The target was a putative gamma-glutamylcyclotransferase from Draconibacterium.

Target sequence: MINVFVYGSLLFPEIADGLCGQTVKSEVATLKGFARVAIKGADYPAIIPMKNSEVKGKVLLHLNEKAIGLLAFYEGNEYKIVPVEVETDSLIINAIAFVWKAGYEFLEDFDWNKAQFKSESLEFYRDEIIPATVKEYYNQ

Starting nanobody, numbered sequentially along the chain: EVKLVESGGGLVQPGGSLRLSCAASGSTSNLFLMGWYRQTPGKQRDLVADILVVGNPNYGDSVKGRFTISRDNTKNTVYLQMNSLKPEDTAVYYCYGYTRDLTAYWGQGTQVTVSS

Predicted complex (target, then binder):
Amino acid sequence: MINVFVYGSLLFPEIADGLCGQTVKSEVATLKGFARVAIKGADYPAIIPMKNSEVKGKVLLHLNEKAIGLLAFYEGNEYKIVPVEVETDSLIINAIAFVWKAGYEFLEDFDWNKAQFKSESLEFYRDEIIPATVKEYYNQ
Amino acid sequence: EVKLVESGGGLVQPGGSLRLSCAASGSTSNLFLMGWYRQTPGKQRDLVADILVVGNPNYGDSVKGRFTISRDNTKNTVYLQMNSLKPEDTAVYYCYGYTRDLTAYWGQGTQVTVSS
Repeated sequence: MINVFVYGSLLFPEIADGLCGQTVKSEVATLKGFARVAIKGADYPAIIPMKNSEVKGKVLLHLNEKAIGLLAFYEGNEYKIVPVEVETDSLIINAIAFVWKAGYEFLEDFDWNKAQFKSESLEFYRDEIIPATVKEYYNQ
Repeated sequence: EVKLVESGGGLVQPGGSLRLSCAASGSTSNLFLMGWYRQTPGKQRDLVADILVVGNPNYGDSVKGRFTISRDNTKNTVYLQMNSLKPEDTAVYYCYGYTRDLTAYWGQGTQVTVSS
């Protein structure tokens, strides 16, 4: 059972639950020492290490190895898994995060826009991307 | 407690190949994640490759297409096949892994030297 800090598309239950195949328990959480940035030409974000910065997101709680495999497949080769500590209202929780490992030349210098993703991308992810990803994962 | 033991490092000419192995002992279950970082003097450790217990290999950009990571869960062992080696691959290669409670374990490191 492993906790996962999420900061982009997986903030939305339509995506996280659809990908994991179950209702995923989560809490609002903060990751210190990182910044979230938009990615050039993409609708999803990255996080990178950054002193004196923080990322507000969620921690997905108690995921099994099957769910982690699906998440890693969904994230792809642009990210690496990094153990992190995240802060909830009163607790520090150990988790993993998917941290950008592709080149920084692909990143913008401004934050990702969650509201824009919700209005412009969420329906397509829910209806097309996530079902296709799950199907592809189990056919491999 | 988990102990990671690397093997397979050494000296090789550019264009050559090496295969690294890392065996985990002292665990009643497979590690959730196993892989390698490498370090050159004066620099931070860089991801080379890792692989989840369920599969899903992941590679650093500089080695993708040349290196292949695999794991044998019956032996709790991870392998790194390194082909088309370049002088810039010269480093100490550290095996690492995480247990399911996210405790990190590191091996002693094995030197890989690519020199003509």

All structures here were computed rather than measured, so every effect on binding is a prediction.

## Variant 1: position 56

The predicted effect on affinity of changing binder asparagine 56 to glycine was strongly detrimental. In the starting design, this CDR2 residue hydrogen-bonded to the backbone of target Gly69 and rested against target Ala72. The variant could not be placed reliably on the target. Glycine leaves no side chain to cover that helix surface and makes a loop more flexible, and either could have contributed. The starting design remained the incumbent.

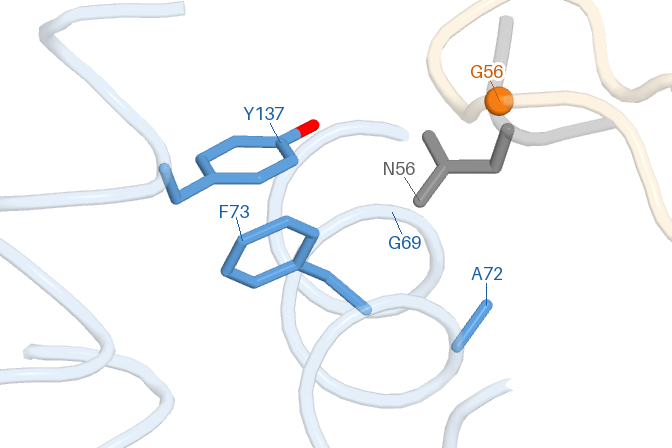
Asparagine 56 to glycine, overlaid on the earlier pose near target Gly69, Ala72, Phe73 and Tyr137, with the old side chain in gray, the new in orange and target residues in blue. Here and below, any dashes link polar atoms that lie close in one sampled model; the text counts only contacts that most of the models share.

## Variant 2: position 52

When binder leucine 52 was changed to asparagine, contact with the target was predicted to weaken sharply. Leu52, in CDR2, had lain against target Ile68, and without it no dependable binding geometry emerged. Asparagine is close to leucine in size, so the likely problem was a polar amide facing a hydrocarbon side chain that offered it no hydrogen bond. Leu52 stayed.

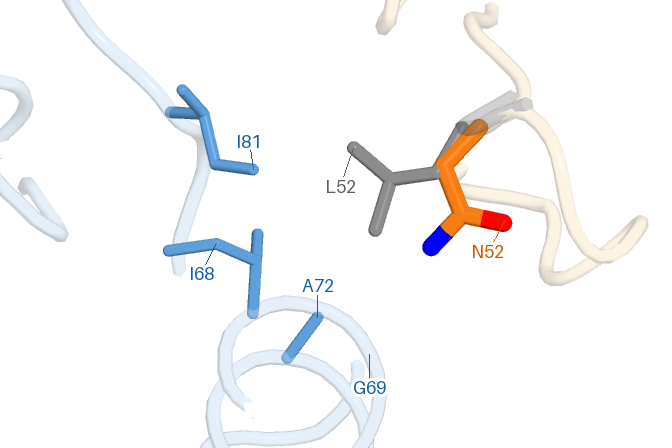
Leucine 52 to asparagine, overlaid on the earlier pose beside target Ile68, Ala72 and Ile81.

## Variant 3: positions 32, 33, 53 and 56

Carrying phenylalanine 32 to leucine, leucine 33 to isoleucine, valine 53 to leucine and asparagine 56 to glutamine, the binder was expected to bind far worse than the incumbent. In CDR1, Phe32 and Leu33 had touched target Ile2 and Ile81, respectively. In CDR2, Val53 had met target Glu65, and Asn56 had contacted target Gly69 and Ala72.

The variant's position on the target was uncertain. Each substitution broadly preserved chemical character while altering shape, which suggested a fit sensitive to geometry, but none could be blamed individually. The set was dropped.

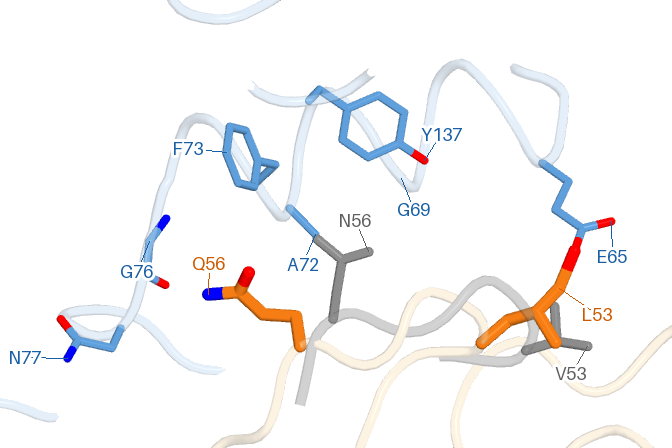
Asparagine 56 to glutamine and valine 53 to leucine, with target Glu65, Gly69, Ala72 and Tyr137.

## Variant 4: position 56

For binder asparagine 56 to valine, the computed verdict was a large gain. Valine gave up the hydrogen bond to the backbone of target Gly69, but packed against Gly69 and Ala72 and also reached target Tyr137.

Glycine and alanine leave a shallow patch on a helix that a compact nonpolar group can cover. Together with the glycine variant, this suggested that filling the space mattered more than the hydrogen bond. The Val56 design became the incumbent.

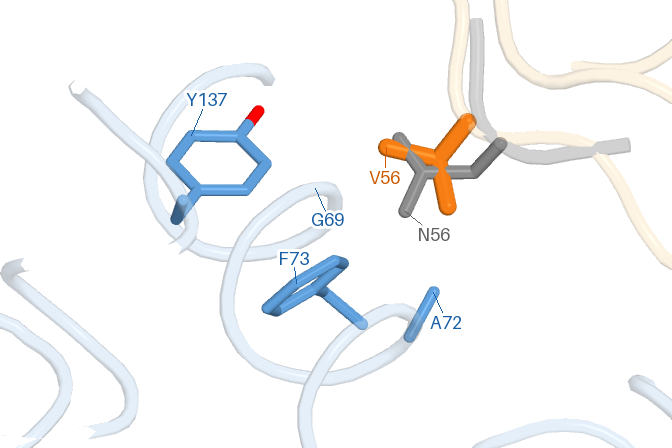
Asparagine 56 to valine, with target Gly69, Ala72, Phe73 and Tyr137.

## Variant 5: position 58

The binder with asparagine 58 changed to serine looked like a step backward in predicted affinity. Asn58, in CDR2, had hydrogen-bonded to the backbone of target Tyr79, whereas serine only grazed target Asn77, Tyr79 and Lys101. The salt bridge from binder framework residue Asp61 to target Lys101 also disappeared. Serine was probably too small to replace the lost bond with useful contact. Asn58 was retained.

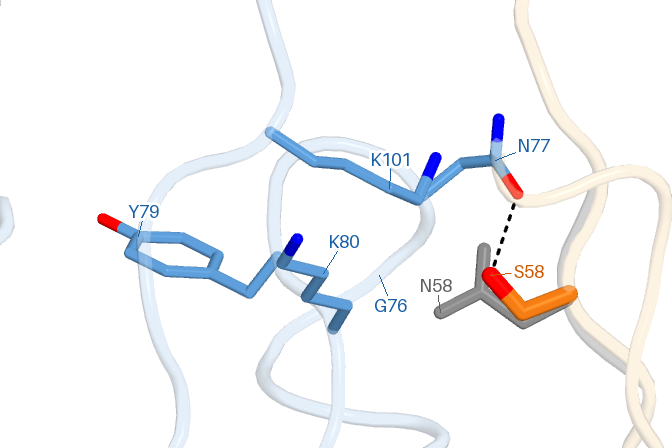
Asparagine 58 to serine, with target Asn77, Tyr79, Lys80 and Lys101.

## Variant 6: position 98

The modelled effect on affinity of binder tyrosine 98 to leucine was strongly beneficial. This CDR3 position packed against target Pro83 both before and after, so the contacts alone did not explain the gain. A smaller aliphatic side chain may have fitted the nonpolar proline ring more comfortably than tyrosine did. Leu98 joined Val56 in the incumbent.

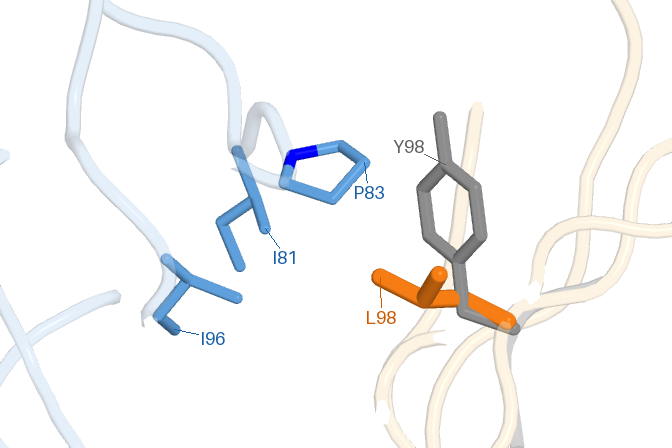
Tyrosine 98 to leucine, with target Ile81, Pro83 and Ile96.

## Variant 7: position 100

With binder arginine 100 changed to isoleucine, binding was expected to stay about the same. The CDR3 arginine had formed a salt bridge with target Glu65, while isoleucine leaned on target Ile2 instead. The nonpolar contact may have compensated, or the charge pair may have contributed little, as is common near solvent. The incumbent kept Arg100.

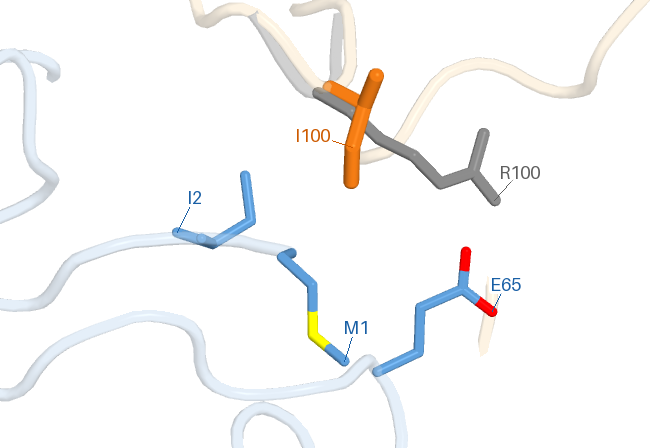
Arginine 100 to isoleucine, with target Met1, Ile2 and Glu65.

## Variant 8: position 59

Carrying tyrosine 59 to arginine, the binder was predicted to bind much more weakly than the incumbent. The backbone of Tyr59, in CDR2, had hydrogen-bonded to target Asn77 and Lys101. Arg59 merely brushed target Gly76 and Asn77.

Other contacts shifted too. Binder Leu52, Val53 and Val56 lost touch with target Ile81, Glu65 and Gly69, respectively, while binder Phe32 picked up target Ile96 and binder Leu47 picked up target Lys80. Arginine evidently disturbed how CDR2 sat, perhaps because it brought positive charge near the target's lysines. It was not adopted.

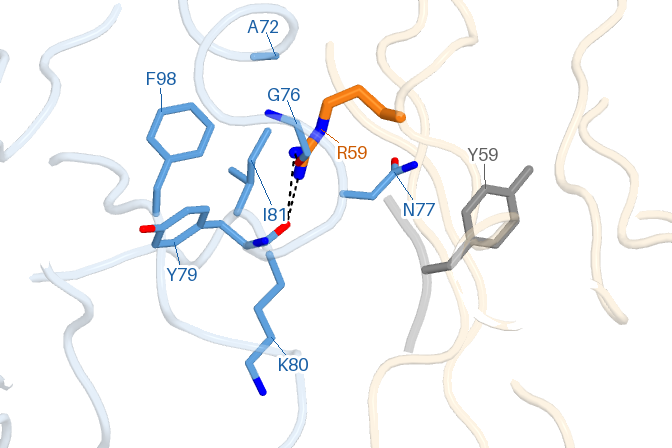
Tyrosine 59 to arginine, with the old binder overlaid on the new pose near target Gly76, Asn77, Tyr79 and Lys80.

## Variant 9: position 102

For binder leucine 102 to threonine, the predicted verdict was neutral. Leu102, in CDR3, had covered target strand residues Asn94, Ala95 and Ile96, and the shorter threonine kept only Asn94 and Ala95. Binder Phe32 gained contact with target Ile68 and Ile96, while binder Leu52 lost target Ile81. These exchanges may have cancelled out, and the site appeared to tolerate a smaller, partly polar residue. The incumbent was unchanged.

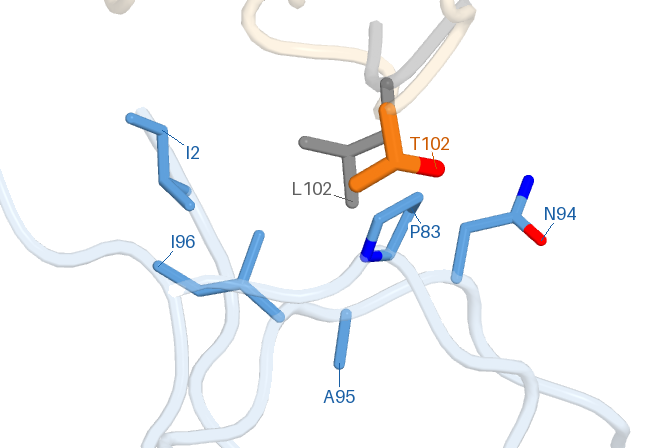
Leucine 102 to threonine, with target Pro83, Asn94, Ala95 and Ile96.

## Variant 10: position 33

Changing binder leucine 33 to proline looked like a major setback for predicted binding. Leu33 had rested on target Ile81, and the variant yielded no trustworthy pose. Proline has less reach, lacks a backbone amide hydrogen and restricts the chain, so it could have both removed the contact and distorted the end of CDR1. Leu33 was kept.

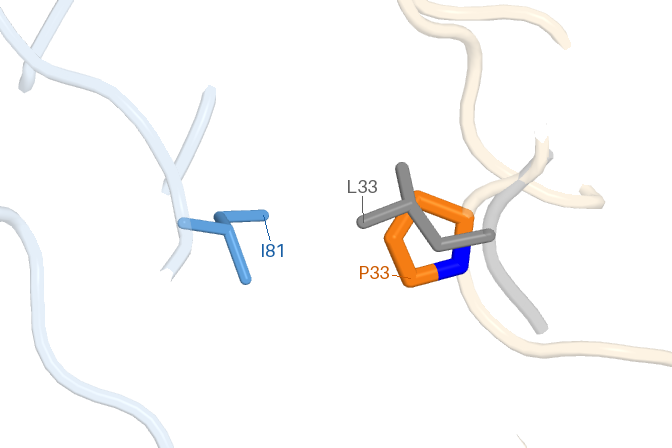
Leucine 33 to proline, overlaid on the earlier pose beside target Ile81.

## Variant 11: positions 52, 56, 58 and 102

Together, binder leucine 52 to tyrosine, valine 56 to isoleucine, asparagine 58 to histidine and leucine 102 to methionine had a severely detrimental predicted effect on affinity. In the incumbent, Leu52 had contacted target Ile68 and Ile81, and Val56 had covered target Gly69, Ala72 and Tyr137. Asn58 had bonded to the backbone of target Tyr79, and Leu102 had lain along target Asn94 to Ile96.

No well-defined complex was obtained. The CDR2 substitutions all added bulk, so crowding was plausible, though the responsible position could not be identified. None was carried forward.

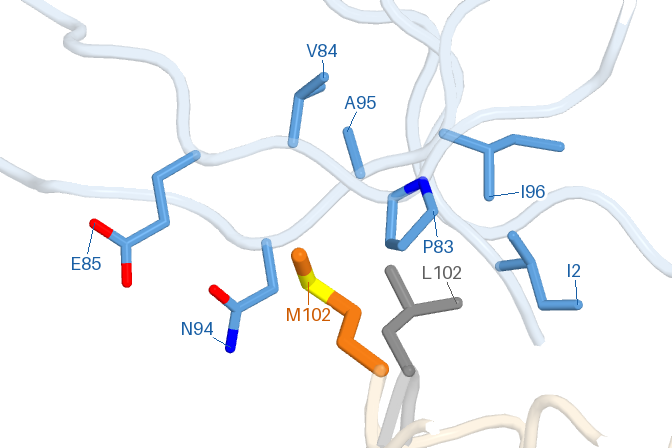
Leucine 102 to methionine, overlaid on the earlier pose near target Pro83, Asn94, Ala95 and Ile96.

## Variant 12: positions 30, 32, 57 and 102

When binder asparagine 30 to proline, phenylalanine 32 to leucine, proline 57 to threonine and leucine 102 to valine were applied together, binding was predicted to strengthen. Leu32 preserved the contact with target Ile2. Val102 held on to target Asn94, Ala95 and Ile96 and added Pro83, while binder framework residue Lys64 left target Asn77.

Positions 30 in CDR1 and 57 in CDR2 made no consistent target contact before or after, although adding or removing proline can reshape a loop. Either that or the broader contact at 102 could have helped, but no substitution was isolated. All four entered the incumbent.

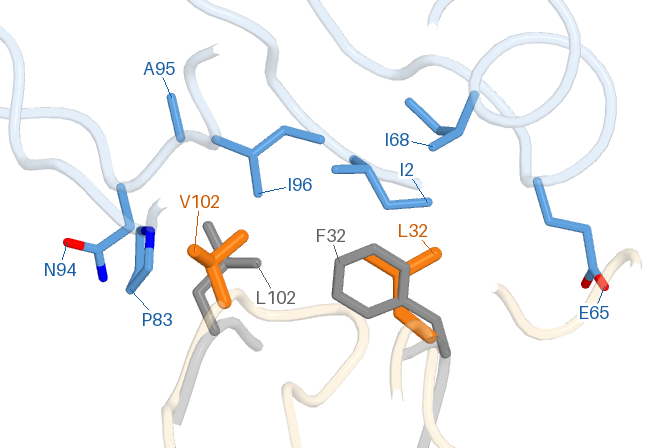
Leucine 102 to valine and phenylalanine 32 to leucine, with target Ile2, Pro83, Asn94, Ala95 and Ile96.

## Variant 13: position 58

Carrying asparagine 58 to valine, the binder was expected to bind much like the incumbent. Valine exchanged the hydrogen bond to the backbone of target Tyr79 for packing against target Lys101. Binder Leu47 moved from target Lys101 to Lys80, and binder Val102 lost target Asn94. The hydrogen bond thus seemed replaceable when something else supplied contact, which serine had scarcely done. Asn58 remained.

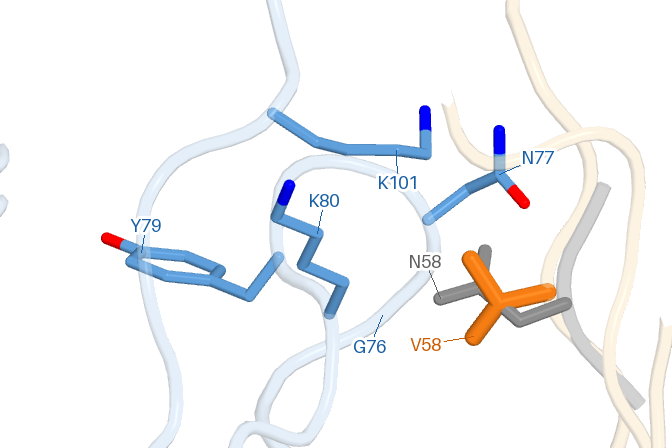
Asparagine 58 to valine, with target Asn77, Tyr79, Lys80 and Lys101.

## Variant 14: positions 52, 53, 59 and 100

For binder leucine 52 to valine, valine 53 to arginine, tyrosine 59 to asparagine and arginine 100 to phenylalanine, the computed verdict was a loss. The shorter Val52 hardly reached target Ile68 and Ile81. Arg53 kept the contact with target Glu65 and took over the salt bridge from position 100, where phenylalanine now packed against that glutamate. Asn59 preserved the backbone hydrogen bonds to target Asn77 and Lys101, showing that they did not require tyrosine.

Binder Val56 traded target Tyr137 for Phe73, and binder Val102 traded target Ile96 for Ile2. Looser packing at 52 was a plausible cause, but could not be separated from the other changes. The incumbent stood.

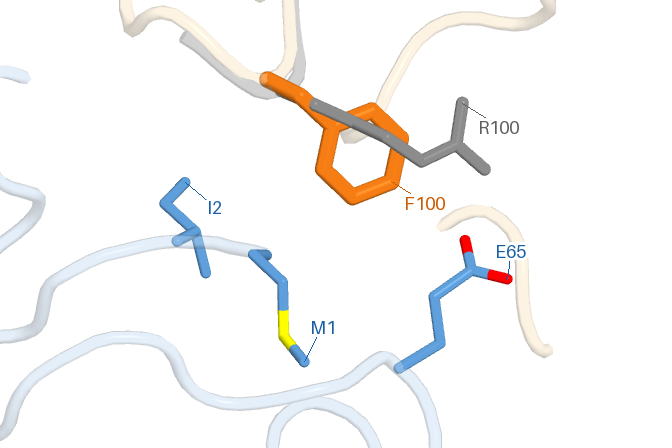
Arginine 100 to phenylalanine, with target Met1, Ile2 and Glu65.

## Variant 15: position 58

The binder with asparagine 58 changed to tyrosine appeared to lose ground in predicted affinity. The ring reached target Ala72 and Ile81, but the hydrogen bond to target Tyr79 was gone, and binder Val56 no longer touched target Tyr137. The larger residue may have displaced its CDR2 neighbour. With serine also worse and valine neutral, this position seemed to suit an intermediate size. Asn58 was again retained.

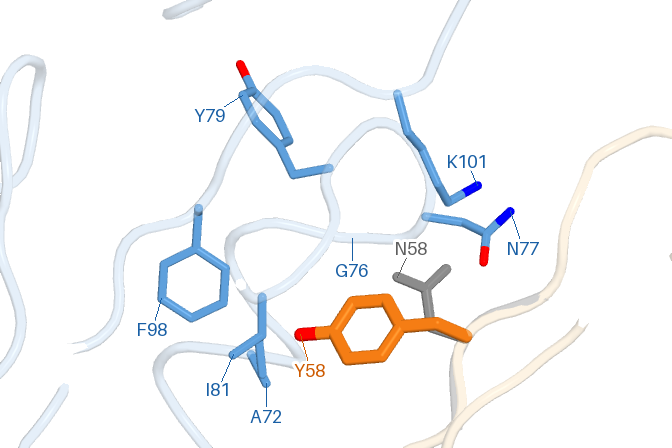
Asparagine 58 to tyrosine, with target Ala72, Tyr79, Ile81 and Lys101.

## Variant 16: position 98

The predicted effect on affinity of binder leucine 98 to aspartate was strongly detrimental. Leu98 had sat against target Pro83, and the variant could not be positioned with any certainty. Burying a carboxylate against proline would strip away its water without supplying a partner, which probably explained the loss. Leu98 stayed.

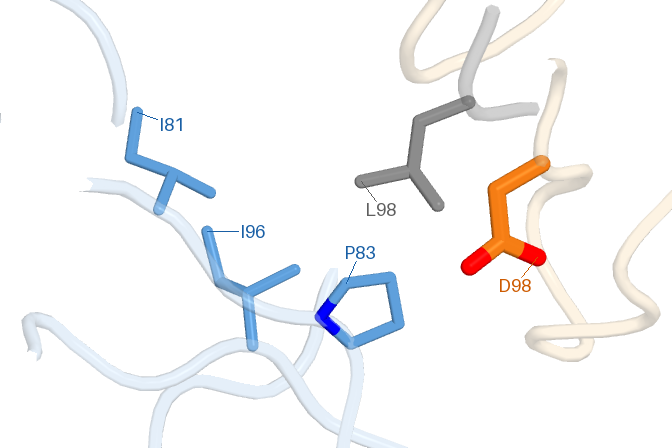
Leucine 98 to aspartate, with target Ile81, Pro83 and Ile96.

## What the predictions favor

The best design overall was variant 12, which carried Pro30, Leu32, Val56, Thr57, Leu98 and Val102. It was predicted to bind far better than the starting nanobody, and its interface was modelled with confidence.

Final sequence: EVKLVESGGGLVQPGGSLRLSCAASGSTSPLLLMGWYRQTPGKQRDLVADILVVGVTNYGDSVKGRFTISRDNTKNTVYLQMNSLKPEDTAVYYCYGLTRDVTAYWGQGTQVTVSS

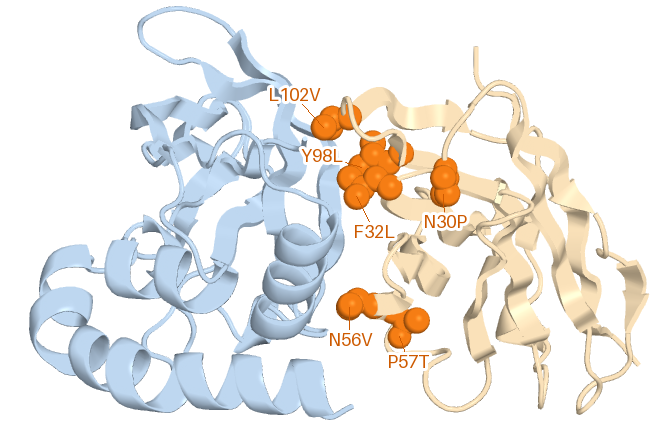
The final complex, with the target in pale blue, the binder in pale orange and the side chains that differ from the start as orange spheres.

The predictions favored modestly sized aliphatic side chains at the main nonpolar contacts. The clearest cases were binder Val56 over target Gly69, Ala72 and Tyr137, and binder Leu98 against target Pro83. Leucine was also favored at binder position 52, against target Ile68 and Ile81, and at 33, against target Ile81. Binder Leu32 on target Ile2 and Val102 on target Pro83 and Asn94 to Ile96 extended this surface, though they were supported only as part of a group.

Among the polar contacts, the models favored keeping the backbone of binder residue 59 bonded to target Asn77 and Lys101, with a medium-sized asparagine or valine at 58. Binder Val53, Val54 and Arg100 met target Glu65, but the arginine's salt bridge was replaceable. Framework residues Leu47 and Asp61 contacted target Lys101 and were never substituted.

The predictions argued against glycine at binder position 56, asparagine at 52, aspartate at 98, proline at 33, arginine at 59, and serine or tyrosine at 58. They also advised caution in enlarging several CDR2 side chains at once.